Q: The target is phosphinothricin N-acetyltransferase from Bacillota.

Target sequence: MRKFRLATEADAGAIAAIYAPYVMTPITFDTEAPTASDFAGRIAELQQTYPFLVAEVDGKIVGYAYAHRFRERAAYQWGAELSIYLVRDYHRRGTGRALYEALLKILKRQGFRMAYGCITVPNPASVALHEKLGFRPVGVLRSAGWKGGAWHDVMWLERRLGAGTGAPTPIVPIGEIGVSDILDAYRED

Starting minibinder: MTDEERARDEELLRRLQEEEGYELTPEETFAFLIYMGIYGDPEKVVDYARGYVRRKKAEQAAAQ

Folding the sequences together gives this model.
Amino acid sequence: MRKFRLATEADAGAIAAIYAPYVMTPITFDTEAPTASDFAGRIAELQQTYPFLVAEVDGKIVGYAYAHRFRERAAYQWGAELSIYLVRDYHRRGTGRALYEALLKILKRQGFRMAYGCITVPNPASVALHEKLGFRPVGVLRSAGWKGGAWHDVMWLERRLGAGTGAPTPIVPIGEIGVSDILDAYRED
Amino acid sequence: MTDEERARDEELLRRLQEEEGYELTPEETFAFLIYMGIYGDPEKVVDYARGYVRRKKAEQAAAQ
């Protein structure tokens, strides 16, 4: 049985364990693995505004996806950057696509206008995932980060979440919006 | 990922360990298998992993 739900701080240990192997690779630019305590703080902080989702299979967390502030200056606040991490066995099972679909629907309901992805390239699996979800490449920042004795390129991707060019409404924080109908649609028995 | 792709990736890491005289931890093995599974060229991931291993060996030698 697969289900999606909002993360809680109690999930931080499992989330840290999923993330830690990625820190050895350029898939993330973190150079030190965040602790469970670090993730507990991140979950609490992000969920003042943004969705942070976990995927459970048979009661075990197999992946997570969340949104965070795109850029610091206030004019950017209607854009959100997405991140996703799965345990190896759940790559190529559609779980990542389903998590991101749920996340995008929630962000749209909250009033966000743009979603962004930022991925280290080459990463054909992640590029394909983003394109299937309606993102399109914006461009590649060459030599964007130094890690593991090498320079790495980063691709930015974008997806529009709403129509129109009018003024945005204030973002509805994740704790003030109903999401169970969205999340329940991705349940698999 | 096919069984053939999985076996190939695991063999590449086994050879790296023999060539470098370094035993990957379970966490290191898992990390590089993840990276191979999503990268389009597993030999490039082996090159990255070799750089990592050599840096770890240098760090261990300096700490002694």

A: All structures and binding effects here are predictions, not measurements, and may be mistaken.

Q: For the first trial, estimate whether R6E in the binder improves, impairs or maintains binding.

A: It is predicted to maintain it. R6, in the first helix, sits near another positive charge, the target's R88. Glutamate turns that pairing into a salt bridge, but the better charge match brings no clear gain. The starting sequence remains the working design.

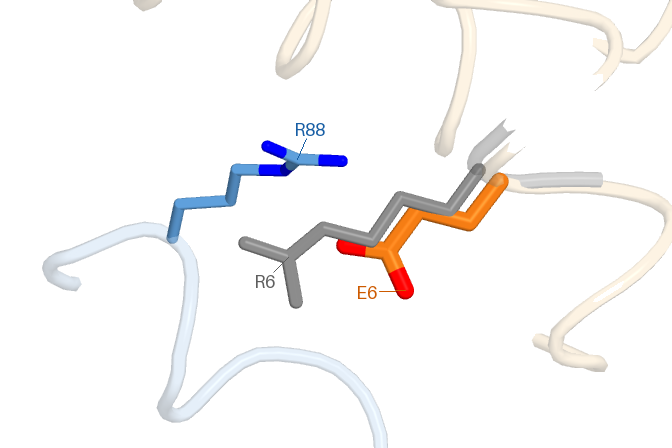
R6E beside the target's R88, with the old side chain gray, the new one orange and target residues blue. Only one of the repeated predictions is pictured each time, with dashes for its possible hydrogen bonds; the description keeps to bonds found in a majority of the models.

Q: Should I expect R6W to boost binding?

A: No, expect essentially no change. Tryptophan removes the like charge and rests against the target's R88. With two such different replacements making little difference, any repulsion here seems to cost little. R6 stays.

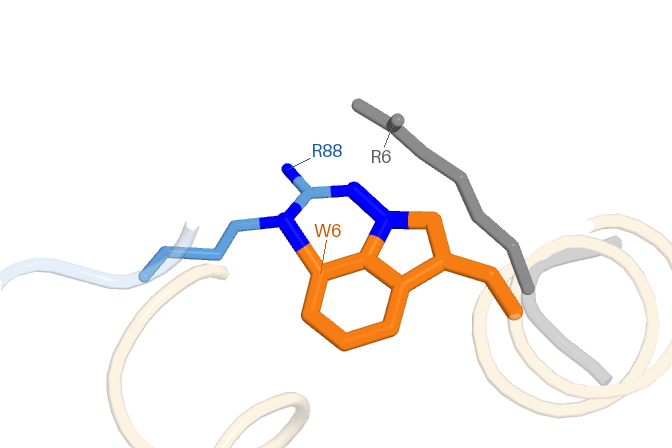
R6W beside the target's R88.

Q: Verdict on Y52W?

A: Neutral, by prediction. Y52, in the third helix, only grazes the target's M24. The larger tryptophan ring makes fuller contact with that methionine, yet offers no advantage and is not kept.

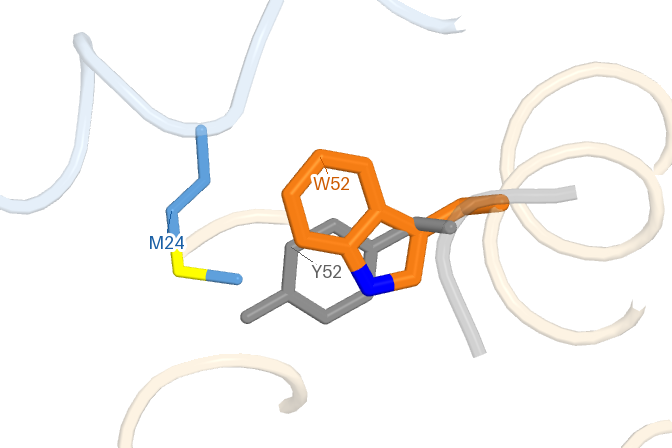
Y52W with the target's M24.

Q: Would the E27L variant be a stronger or a weaker candidate for binding the target?

A: Stronger, the predictions suggest. E27, in the second helix, hardly reaches the target's P21 and M24, whereas leucine settles against both and against A20 too. All three are nonpolar, so they probably suit a hydrocarbon side chain better than a carboxylate that prefers water. E27L joins the working design.

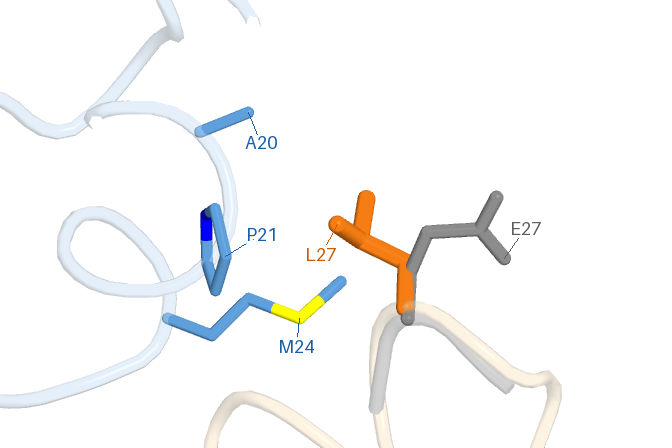
E27L with the target's A20, P21 and M24.

Q: Could L33K tighten the binder's hold on the target?

A: No, it is expected to reduce binding. L33, in the second helix, lies against the target's R88. Lysine keeps that contact but brings a positive charge to it. The binder's R6 also loses both its proximity to R88 and a salt bridge with the target's D89. Repulsion and the lost bridge may each contribute, and L33 stays.

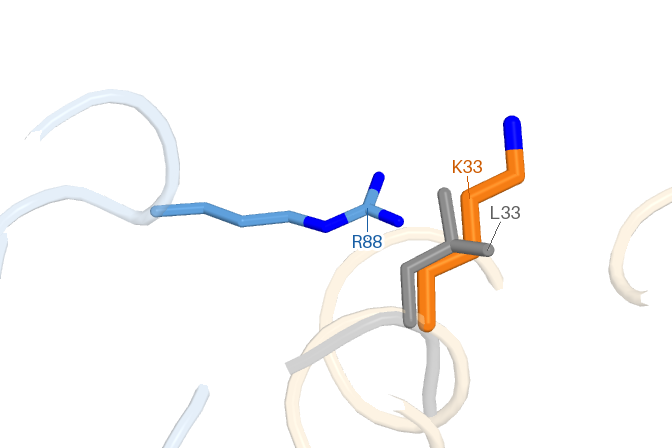
L33K beside the target's R88.

Q: Tell me what L33D does to affinity for the target.

A: It lowers the predicted affinity. Aspartate touches the target's R88, as leucine does, and adds a salt bridge to it, but the bridge from the binder's R6 to the target's D89 again disappears. The new ion pair may not repay that loss and the cost of drawing a short, charged side chain out of water. The working design keeps leucine.

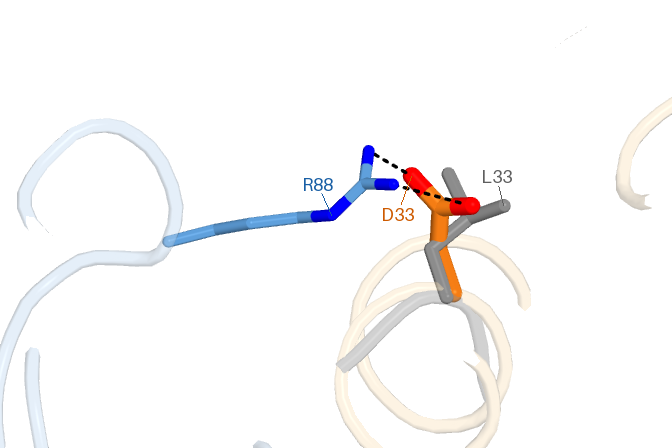
L33D beside the target's R88.

Q: What is your estimate for Y48Q: does it improve, impair or maintain binding?

A: It is predicted to impair binding severely. Y48, in the third helix, lies against the target's loop residues P26 and G148. With glutamine, the binder cannot be placed reliably on the target, so there are no new contacts to describe. Proline rings and the exposed backbone of glycine are good partners for an aromatic ring, which a flexible amide probably cannot replace. Y48 is retained.

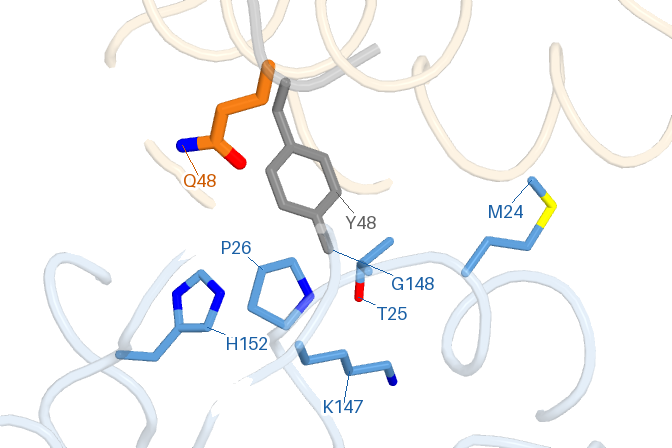
Y48Q with nearby target residues, including P26, G148 and H152.

Q: Should I expect a boost from E5N?

A: No, expect a decline. E5, in the first helix, forms a salt bridge with the target's R92. Asparagine is shorter and uncharged, and finds no lasting contact with the target. That suggests this ion pair is useful, and E5 stays.

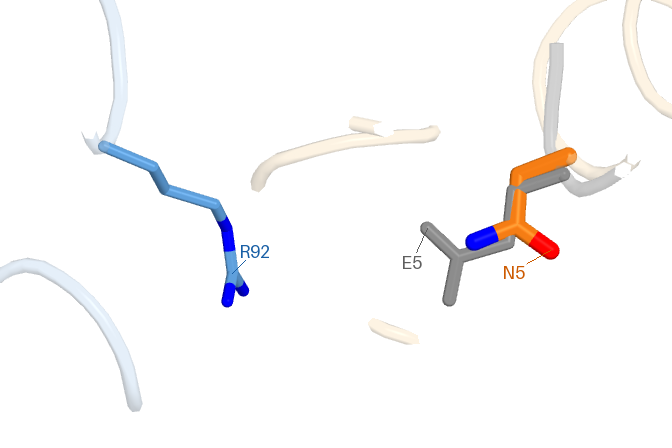
E5N with the target's R92.

Q: And the verdict on F30T?

A: Strongly beneficial, by prediction. Both phenylalanine and threonine meet the target's P21 from the second helix. Elsewhere, the binder's I34 gains contact with the target's H91, while the binder's M1 leaves the target's R88. The smaller side chain may let the helix seat better, though these contacts do not fully explain so large a gain. F30T is carried forward.

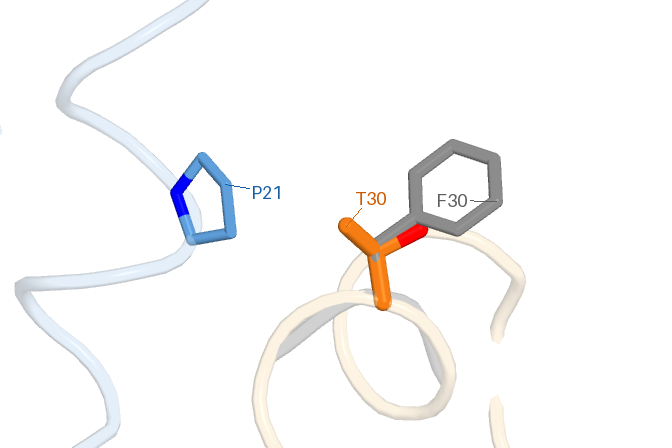
F30T with the target's P21.

Q: Would Y39F make a stronger or a weaker candidate?

A: Neither; the two are modelled as about equivalent. Either ring, on the second helix, leans on the target's P122, so the tyrosine hydroxyl seems dispensable. The binder's M1 regains contact with the target's R88, to no evident benefit. The working design keeps Y39.

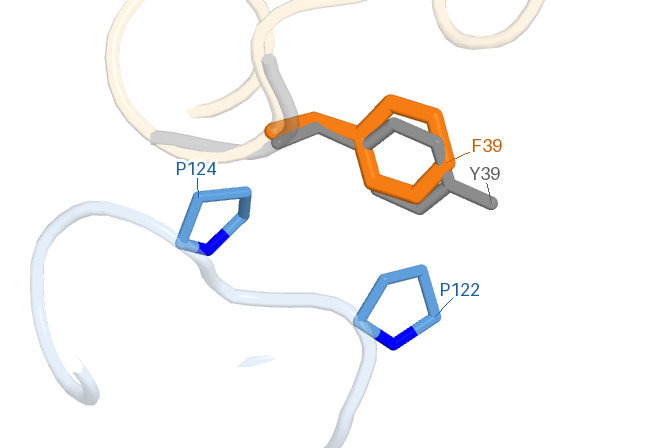
Y39F with the target's P122 and P124.

Q: Could I34Y strengthen binding?

A: No, computed binding falls sharply. I34, in the second helix, nestles among the target's P21, Y22, R88 and H91. Tyrosine keeps the first three but trades H91 for V87. The target's R88 also gains contact with the binder's M1 and a salt bridge with its D9, which do not rescue the design. A long ring with a polar tip plausibly fits this site less well than compact isoleucine, so I34 remains.

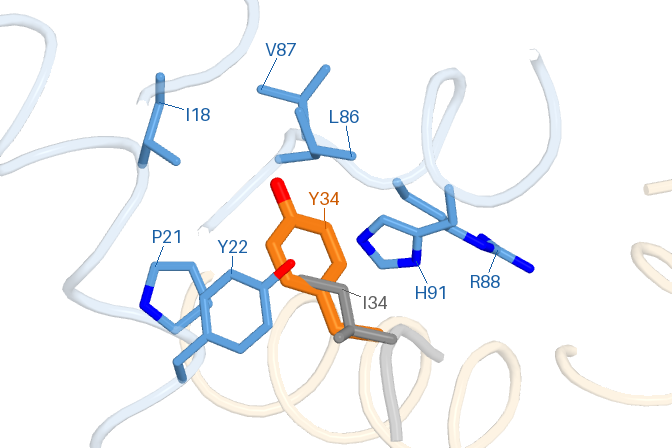
I34Y among target residues including P21, Y22, V87, R88 and H91.

Q: Tell me what L33E does to affinity.

A: It leaves predicted affinity about unchanged. Glutamate preserves leucine's contact with the target's R88 and adds a salt bridge, and the binder's M1 touches that arginine too. Its extra length may accommodate the ion pair better than aspartate does, although the working design has gained F30T since that trial, so the comparison is imperfect. L33E is not adopted.

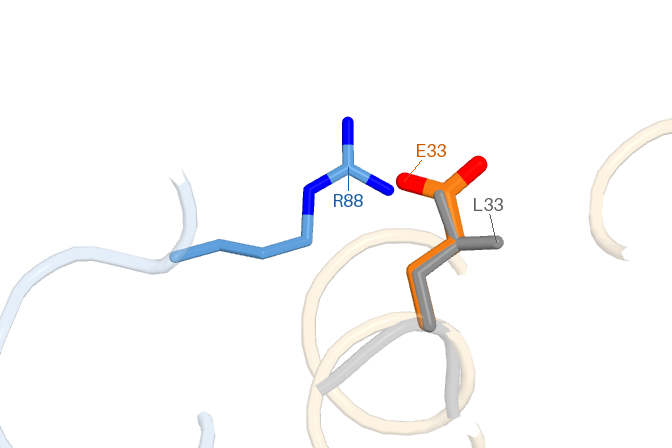
L33E beside the target's R88.

Q: Estimate whether I38A improves, impairs or maintains binding.

A: It is predicted to improve it. I38, in the second helix, touches the target's I27, H91 and N123. Alanine keeps only I27, while the binder's M1 returns to the target's R88. That return also occurs in trials with no gain, so the contacts leave the improvement unexplained. Perhaps isoleucine is too bulky beside these target loops. I38A enters the working design.

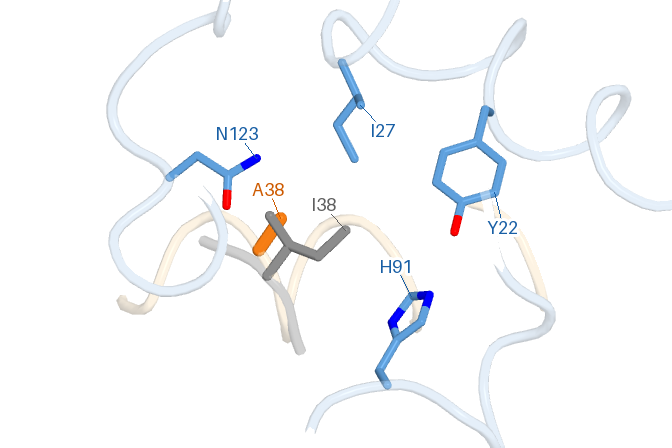
I38A with the target's Y22, I27, H91 and N123.

Q: Should I expect L33F to boost binding?

A: No, expect it to stay about level. Phenylalanine lies against the target's R88 just as leucine does. Aromatic rings can pair favorably with arginine, but no advantage appears here, and L33 stays.

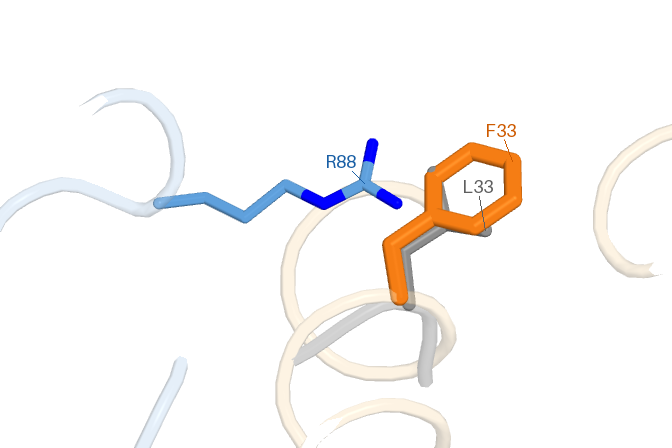
L33F beside the target's R88.

Q: Verdict on L27M?

A: Neutral in the predictions. Methionine covers the same target residues as leucine, A20, P21 and M24, although the binder's I34 loses touch with P21. This patch seems to accept either nonpolar side chain. The working design keeps L27.

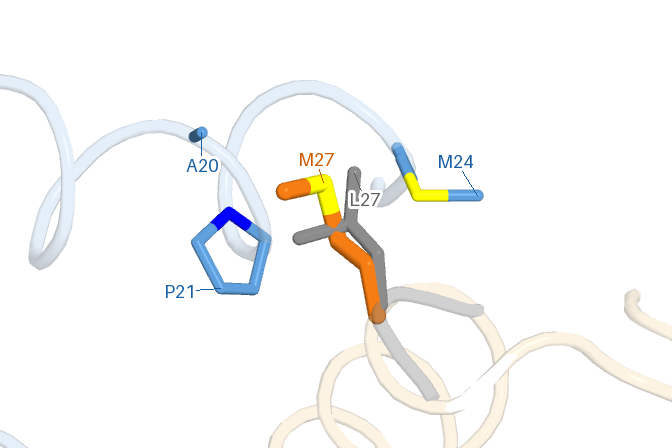
L27M with the target's A20, P21 and M24.

Q: Which design comes out best overall?

A: The one carrying E27L+F30T+I38A, all in the second helix. It is predicted to bind far better than the starting design, and its interface is modelled with confidence.

Final sequence: MTDEERARDEELLRRLQEEEGYELTPLETTAFLIYMGAYGDPEKVVDYARGYVRRKKAEQAAAQ

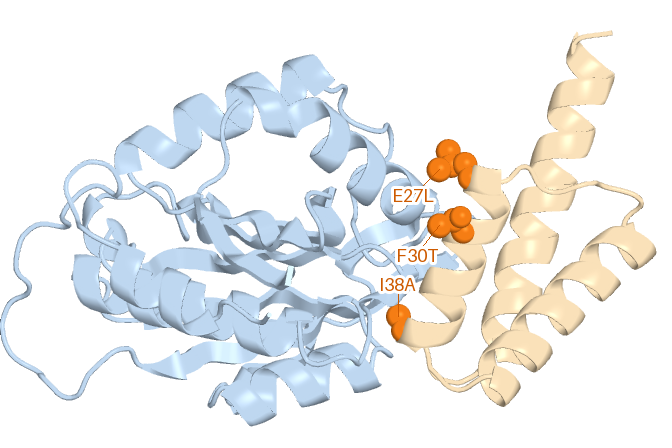
The whole final complex, with the target pale blue, the binder pale orange and the side chains of E27L+F30T+I38A as orange spheres.

Q: So what does this target want from a binder?

A: The predictions favor a closely fitting, largely nonpolar face on the binder's second helix. That means leucine or methionine at position 27 for the target's A20, P21 and M24, and isoleucine at 34 among the target's P21, Y22, R88 and H91. Smaller side chains do better at two neighboring positions, threonine at 30 and alanine at 38, while tyrosine or phenylalanine serves at 39.

On the other helices, the predictions favor tyrosine at binder position 48, against the target's P26 and G148, and glutamate at 5, paired with the target's R92. Binder positions 6 and 52 tolerate the substitutions tried, and 33 accepts leucine, phenylalanine or glutamate.

They argue against lysine or aspartate at 33, tyrosine at 34, and giving up the ring at 48 or the charge at 5. Nor do they reward added contact for its own sake: no variant with a new salt bridge to the target's R88 improves predicted binding, whereas trimming side chains at 30 and 38 does.